Engineer: Which surface of the target does the binder cover?

Analyst: The target is a plastocyanin-like domain-containing protein, possibly just one domain of it. The binder, a nanobody, covers a patch of strands and adjoining loops where hydrophobic and polar side chains mix. All structures and changes in binding here come from computation, not measurement.

Engineer: The target sequence is: MSMRAFSPSNSTKNIVVSAASQRVNVVNRNSPVTVRIVNNGIATVWLNFGDATVTASLSTSLPIGPGVHEVLTLSPGQDGNLYIAAIAAAATGTIYFTPGEGL

The starting nanobody is: QVQLQESGGGLVQAGGSLRLSCAGSGRTTDNFADAWFRQAPGKEREFVSSIFLRSGTTVYRDSVKGRFTIARDNAANAVYLQMNSLKPEDTAVYYCAAFDFSRFAQYWGQGTQVTVSS

Here is the predicted structure of the unmutated complex.
């Protein structure tokens, strides 16, 4: 069984990350979606996933280190929307989210 | 449902080492990340280290980099935190966490106390 490479399917979204939690609608889809996450900054960014009310927190959310690329499989909610929230300890660079397919 | 249990905490002298273990159950995929957080009395819980199960990528809090190592044993369904060169400021309750990306769920253990005396 061969691994499938990541194939983008929608436009890239981003967050300019700060000490306040911010979120973006990444994709509207009624099925699981693969999302490539790229932290193109120099500081760690904490992420949380959910609906339009999602927030990120330094004490409970998932960190993505500087320069790190991850590909995650995420499941949008019942209305098909997937939001990602991001926060850092201080204003830093940009984190990017590209919906797609594959690993 | 994911269930996590930490072990390996205790009292250790400054400069010493401890290895924390987090036994997990209920994971059916590798679409997870495992992490360690800690909370000292009167302080906010803070991130220590994490590992993405699918990619193997690790992340460390700056203050522990070079001293702590996170590792996963897939056969044992466990994650470990090797803590070397311990300092009194490492004293805290250490929590194991699992992040289920498919369900947007977080699971937390009960915590294990680490006390570093001078």
């Amino acid at each position: 069984m061969s691994m499938r490479a990541f194939s983008p399917s929608n436009s890239t979204k981003n967050i300019v990350v700060s000490a306040a939690s911010q979120r973006v609608n990444v994709v509207n889809r009624n099925s699981p979606v693969t999302v490539r996450i790229v932290n193109n900054g120099i500081a760690t960014v904490w992420l949380n996933f959910g609906d339009a009310t999602v927030t990120a927190s330094l004490s409970t959310s998932l960190p993505i280190g500087p320069g790190v690329h991850e590909v995650l499989t995420l499941s949008p909610g019942q209305d098909g929307n997937l939001y990602i929230a991001a926060i850092a300890a201080a204003a830093t660079g940009t984190i990017y989210f590209t919906p797609g397919e594959g690993l | 449902q994911v269930q996590l249990q930490e072990s390996g905490g205790g009292l250790v002298q400054a400069g010493g080492s401890l290895r924390l273990s987090c036994a997990g159950s209920g994971r059916t995929t590798d679409n997870f990340a495992d992490a360690w957080f800690r909370q000292a009395p009167g302080k906010e819980r803070e991130f220590v280290s994490s590992i993405f199960l699918r990619s193997g990528t690790t992340v460390y809090r700056d203050s522990v980099k070079g001293r702590f190592t996170i590792a996963r044993d897939n056969a044992a369904n466990a994650v470990y935190l090797q803590m070397n060169s311990l300092k009194p400021e490492d004293t805290a309750v250490y929590y194991c966490a699992a992040f289920d990306f498919s369900r947007f769920a977080q699971y937390w253990g009960q915590g294990t106390q680490v006390t570093v005396s001078s």

Numbering runs sequentially along each chain, with no antibody scheme. The first variant changes the binder's asparagine 31 to glutamine and phenylalanine 52 to histidine. What do the original residues touch?

Analyst: Asn31, in CDR1, hydrogen-bonds to the backbone of target Thr73. Phe52, in CDR2, rests against target Leu62, Ile64, Glu70 and Leu72. The pair is predicted to be very harmful, and no reliable pose emerges. A polar ring may suit that largely hydrophobic patch poorly, but either substitution could be responsible.

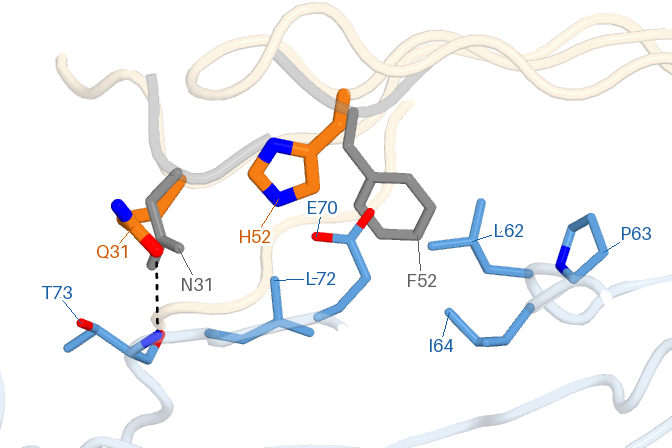
Asparagine 31 to glutamine and phenylalanine 52 to histidine near target Leu62, Ile64, Glu70, Leu72 and Thr73, with old side chains gray, new ones orange and target residues blue. Here and below, any dashes link polar atoms that lie close in one sampled model; only those that persist from model to model count as bonds in the text.

Engineer: What about phenylalanine 101 to tryptophan, in CDR3?

Analyst: Phe101 lies against target Phe49, Leu62 and Leu72. This variant is predicted to bind far worse than the start. Tryptophan keeps those neighbors and adds Leu74, so the contacts don't explain the loss. Perhaps the larger ring fits awkwardly.

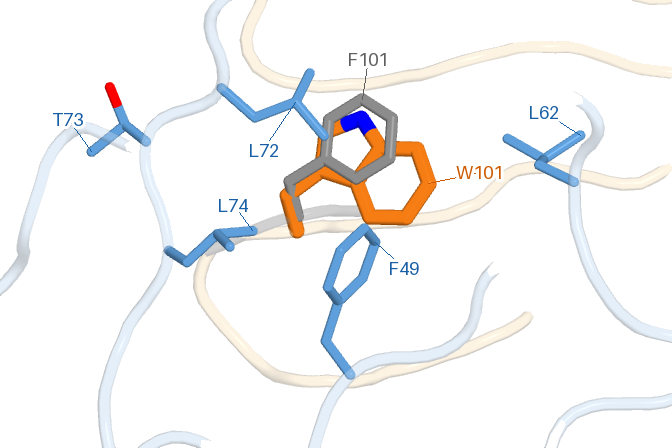
Phenylalanine 101 to tryptophan beside target Phe49, Leu62, Leu72 and Leu74.

Engineer: And serine 55 to threonine with serine 102 to threonine?

Analyst: Ser55, in CDR2, hydrogen-bonds to target Glu70, while the backbone of Ser102, in CDR3, bonds to target Ser75. The variant is inferior to the start by the score. Thr55 keeps its bond, but Thr102 only grazes Ser75, so the lost backbone bond may be the cost.

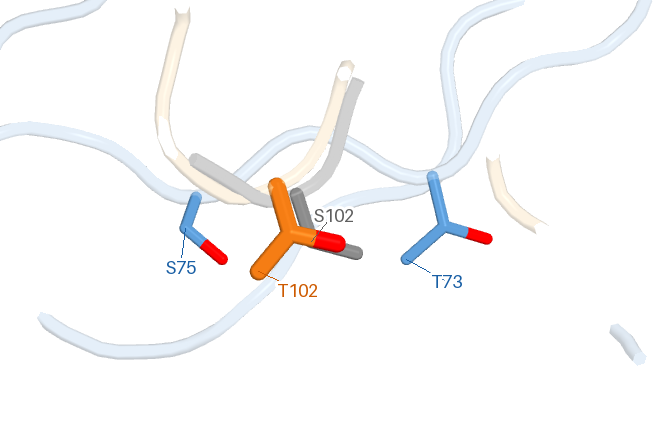
Serine 102 to threonine near target Thr73 and Ser75.

Engineer: Suppose we take serine 55 to arginine and serine 102 to leucine instead?

Analyst: These replace the same partners of target Glu70 and Ser75. The pair is predicted to be helpful and becomes the working design. Arg55 forms a salt bridge with Glu70, lies along it and His69, and bonds to the His69 backbone. Leu102 keeps the Ser75 bond and meets target Pro32 and Thr73. Charge pairing and added packing could both contribute, despite small contact losses elsewhere.

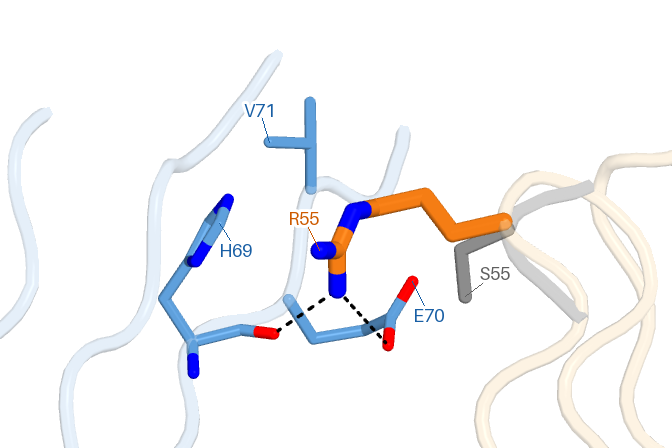
Serine 55 to arginine beside target His69, Glu70 and Val71.

Engineer: From there, how does phenylalanine 101 to leucine fare with phenylalanine 104 to glutamate?

Analyst: Phe101 touches target Phe49, Leu62 and Leu72, and Phe104, also in CDR3, covers target Phe49, Gly50, Leu74, Ser75 and Leu82. The combination is predicted to be damaging. Leu101 retains only Leu72, and Glu104 only Phe49. Thinner packing and a charge amid hydrophobic residues are both plausible causes.

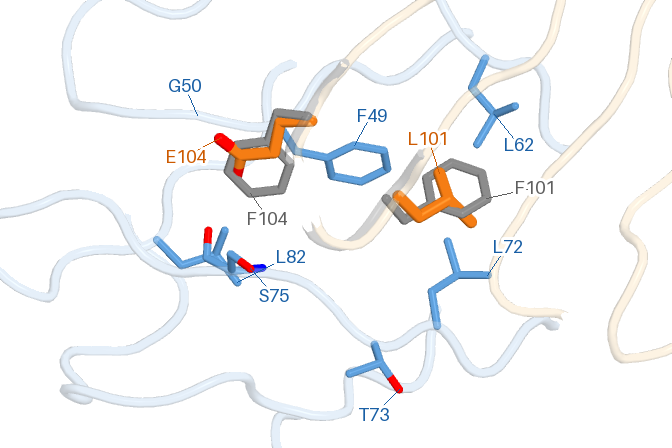
Phenylalanine 101 to leucine and phenylalanine 104 to glutamate near target Phe49, Leu62, Leu72 and Leu82.

Engineer: What about arginine 54 to lysine with leucine 102 to lysine?

Analyst: Arg54, in CDR2, hydrogen-bonds to target Thr73, and Leu102 contacts target Pro32, Thr73 and Ser75. This variant is predicted to bind worse than the working design. Both lysines merely brush the target, so the missing bonds and packing probably count against it.

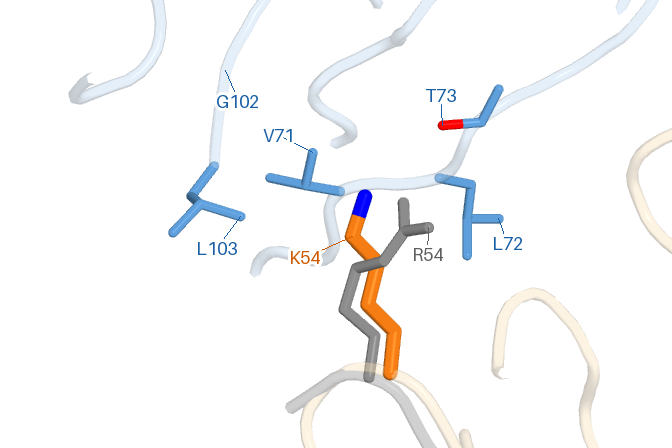
Arginine 54 to lysine near target Val71, Thr73 and Leu103.

Engineer: And arginine 54 to serine together with arginine 55 to serine?

Analyst: The arginines engage target Thr73 and the His69–Glu70 stretch, respectively. By the score, the variant is far inferior. Ser54 makes no lasting contact, and Ser55 keeps just a hydrogen bond to Glu70. Losing the salt bridge is a likely factor, though it isn't isolated.

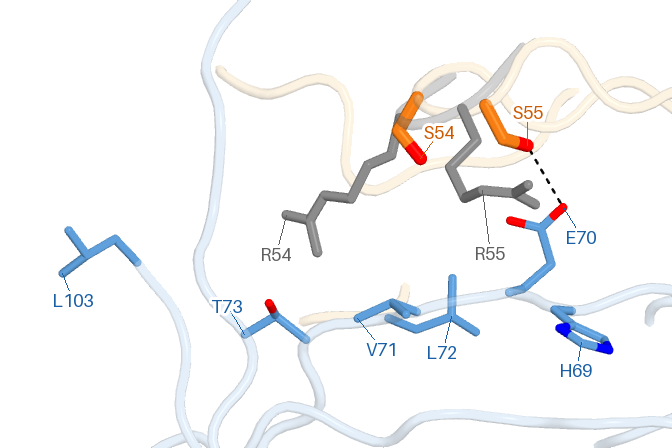
Arginine 54 to serine and arginine 55 to serine near target His69, Glu70 and Thr73.

Engineer: What does phenylalanine 104 to isoleucine do alone?

Analyst: The ring spans target Phe49, Gly50, Leu74, Ser75 and Leu82. The substitution is predicted to be advantageous and joins the working design. Ile104 touches only Phe49, but the binder's Phe101 now reaches target Leu74, and its Leu102 trades packing on target Thr73 for a backbone-to-backbone hydrogen bond. The compact side chain may let CDR3 settle better.

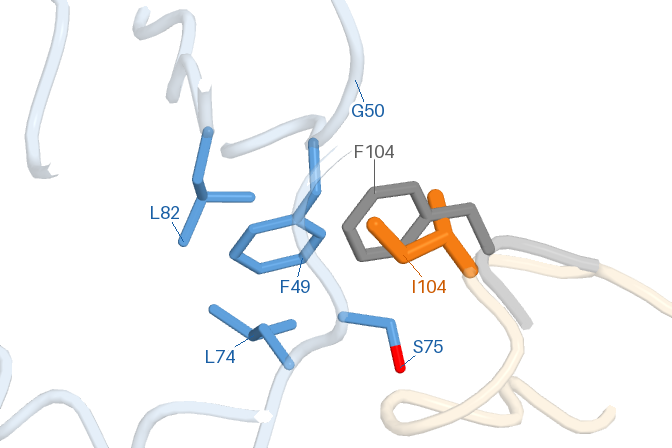
Phenylalanine 104 to isoleucine near target Phe49, Leu74 and Leu82.

Engineer: How about serine 50 to leucine with phenylalanine 52 to tyrosine, both in CDR2?

Analyst: Ser50 hardly reaches target Pro63, and Phe52 sits on target Leu62, Ile64, Glu70 and Leu72. This variant is superior by the score, so both substitutions carry forward. Leu50 presses against Pro63. Tyr52 gives up Ile64 but keeps the rest and hydrogen-bonds to the Pro63 backbone. Together they seem to outweigh losses elsewhere: the binder's Arg54 releases target Thr73, and its Phe101 leaves target Phe49 and Leu74.

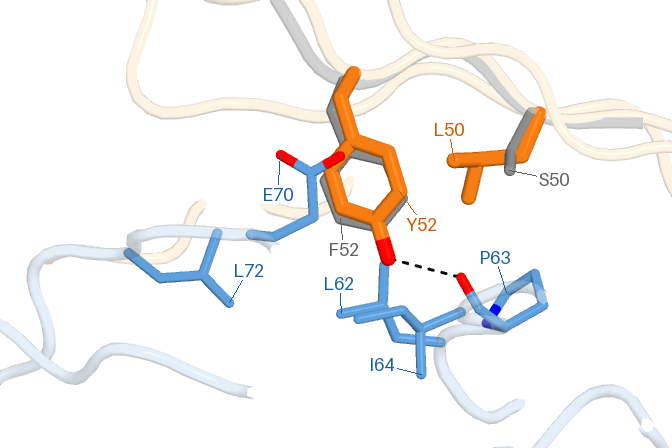
Serine 50 to leucine and phenylalanine 52 to tyrosine near target Leu62, Pro63, Glu70 and Leu72.

Engineer: Then tyrosine 52 to serine with phenylalanine 101 to leucine?

Analyst: Both rings rest on target Leu62 and Leu72, with Tyr52 also engaging Pro63 and Glu70. The variant is predicted to bind much worse. Ser52 only skims Glu70, Leu101 holds only Leu72, and the binder's Arg55 loses its salt bridge. The smaller side chains probably leave the hydrophobic patch poorly covered.

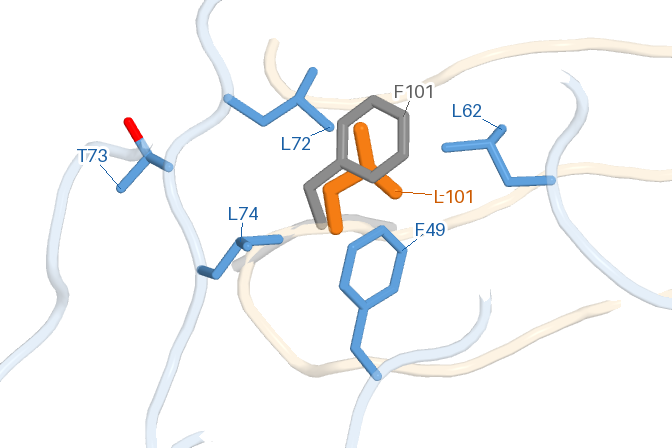
Phenylalanine 101 to leucine near target Phe49, Leu62 and Leu72.

Engineer: What happens with isoleucine 104 to methionine?

Analyst: Ile104 contacts just target Phe49. The substitution is predicted to be harmful, although methionine adds target Leu74 and Leu82. Like phenylalanine, it touches more and fares worse than isoleucine, which suggests that shape matters more than reach here.

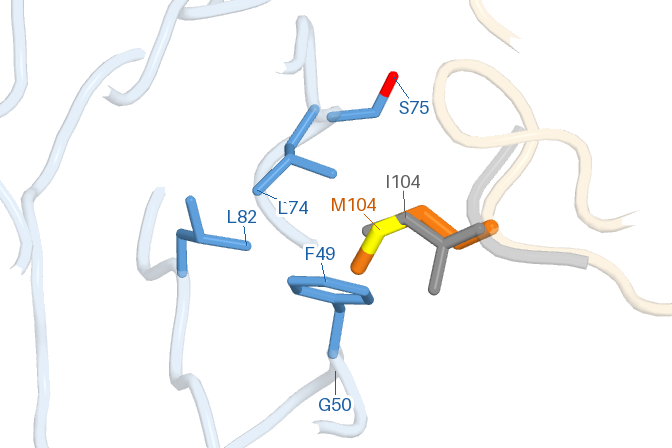
Isoleucine 104 to methionine near target Phe49, Leu74 and Leu82.

Engineer: And valine 59 to asparagine with phenylalanine 101 to valine?

Analyst: Val59, in CDR2, lightly touches target Thr44, Pro63 and Gly65, while Phe101 covers target Leu62 and Leu72. The pair is predicted to be severely damaging, leaving no dependable pose. Valine may be too short to replace the ring, though Asn59 could share the blame.

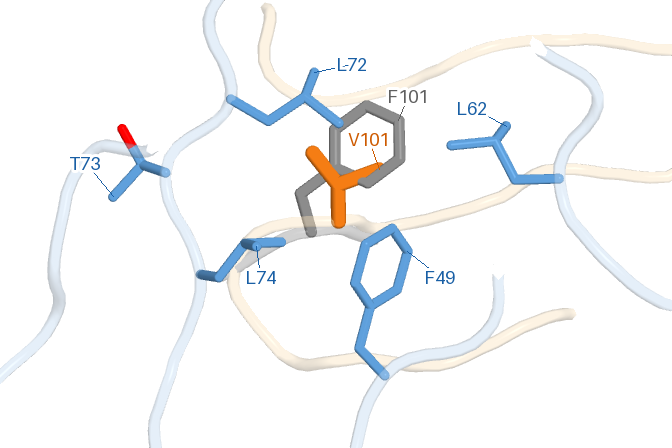
Phenylalanine 101 to valine near target Phe49, Leu62 and Leu72.

Engineer: What about arginine 55 to glutamate with isoleucine 104 to leucine?

Analyst: Arg55 holds target His69 and Glu70, and Ile104 meets target Phe49. The score places this variant far below the working design. Glu55 puts a negative charge beside Glu70, probably turning attraction into repulsion. Leu104 touches Phe49 and Leu74, but its own effect can't be separated.

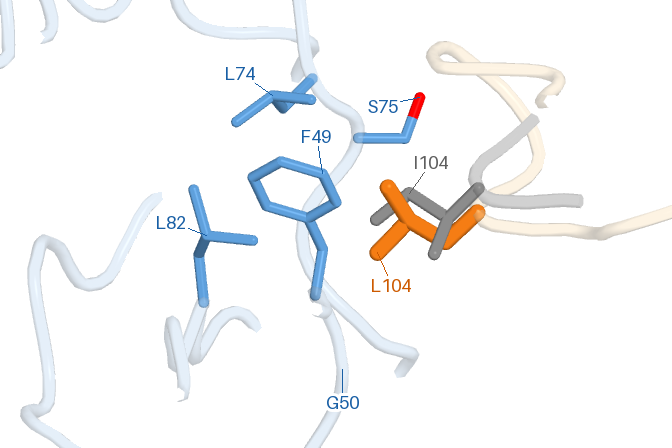
Isoleucine 104 to leucine near target Phe49 and Leu74.

Engineer: How does tyrosine 52 to asparagine do with glutamine 106 to leucine?

Analyst: Tyr52 contacts target Leu62, Pro63, Glu70 and Leu72, and Gln106, in CDR3, hydrogen-bonds to the backbone of target Thr60. The variant is predicted to bind far worse, and its placement is uncertain. Asparagine lacks the ring's broad face and leucine's side chain cannot hydrogen-bond, so either may matter.

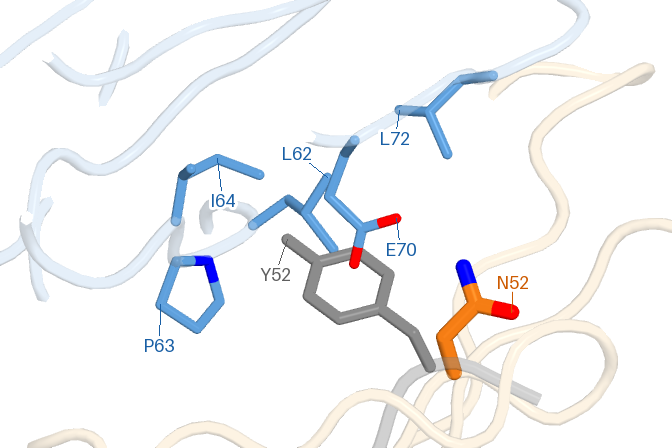
Tyrosine 52 to asparagine near target Leu62, Pro63, Glu70 and Leu72.

Engineer: And arginine 54 to glutamate by itself?

Analyst: In the working design, Arg54 only brushes target Val71, Thr73 and Leu103. The substitution is predicted to be tolerated, with about no change, and arginine stays. Glu54 makes no steady contact. This position seems peripheral now, hinting that the earlier losses involving it owed more to the accompanying substitutions.

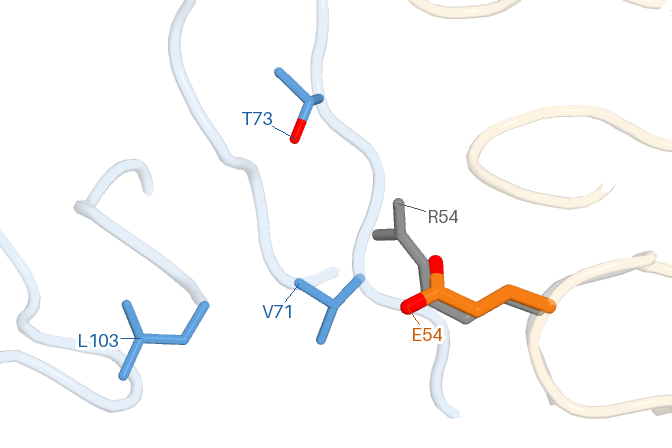
Arginine 54 to glutamate near target Val71, Thr73 and Leu103.

Engineer: What of arginine 55 to leucine with phenylalanine 99 to isoleucine?

Analyst: Arg55 bonds to target His69 and Glu70, while Phe99, in CDR3, lies on target Ser61 and Leu62. The pair is predicted to be very harmful. Leu55 still touches His69 and Glu70 but forms neither bond, and Ile99 scarcely reaches Leu62. The binder's Leu102 and Gln106 also lose bonds to the target backbone, so the disturbance seems to spread.

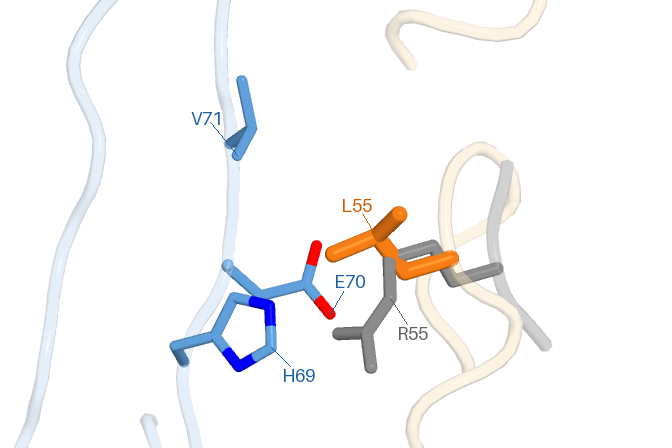
Arginine 55 to leucine beside target His69, Glu70 and Val71.

Engineer: And tyrosine 52 to histidine with arginine 55 to histidine?

Analyst: Tyr52 covers target Leu62, Glu70 and Leu72 and bonds to Pro63, while Arg55 pairs with Glu70 and bonds to His69. The variant is far inferior by the score. Both histidines hydrogen-bond to Glu70, but the leucine contacts, those backbone bonds and the salt bridge disappear. Histidine, usually uncharged, appears a poor stand-in for what is lost.

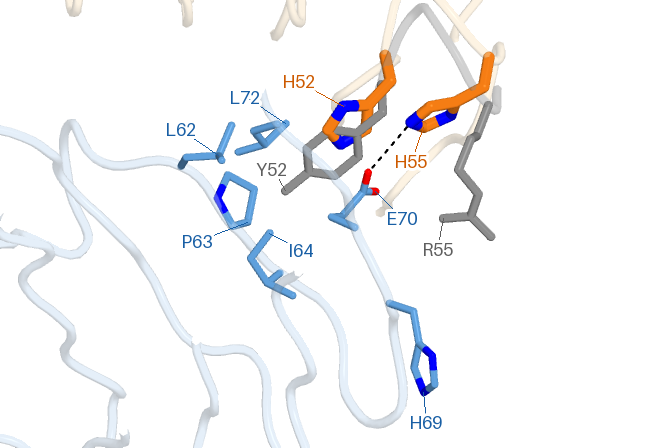
Tyrosine 52 to histidine and arginine 55 to histidine near target Leu62, Pro63, His69, Glu70 and Leu72.

Engineer: Which design comes out best overall?

Analyst: The one combining serine 50 to leucine, phenylalanine 52 to tyrosine, serine 55 to arginine, serine 102 to leucine and phenylalanine 104 to isoleucine. It is predicted to bind far better than the start, with a confidently modelled interface.

Its sequence is: QVQLQESGGGLVQAGGSLRLSCAGSGRTTDNFADAWFRQAPGKEREFVSLIYLRRGTTVYRDSVKGRFTIARDNAANAVYLQMNSLKPEDTAVYYCAAFDFLRIAQYWGQGTQVTVSS

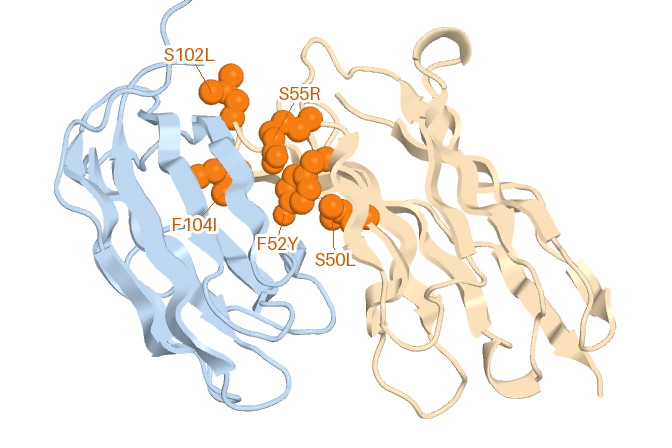
The final complex, with the target pale blue, the binder pale orange and side chains that differ from the start as orange spheres.

Engineer: So what does this target want from a binder?

Analyst: The predictions favor aromatic cover for target Leu62 and Leu72, from the binder's Tyr52 and Phe101, with its Phe99 alongside. They favor a long, positive side chain at binder position 55 facing target Glu70, leucines at 50 and 102 against target Pro63 and Pro32, and compact isoleucine at 104 against target Phe49. Hydrogen bonds to the target backbone at Thr60, Pro63, His69 and Thr73 complete the interface, as do the binder's framework Phe37 and Phe47, which were never varied.

They argue against tryptophan at binder position 101, and against methionine or phenylalanine at 104. On the less direct evidence of paired substitutions, they also disfavor smaller side chains at 52 and 101, and anything at 55 that gives up the positive charge.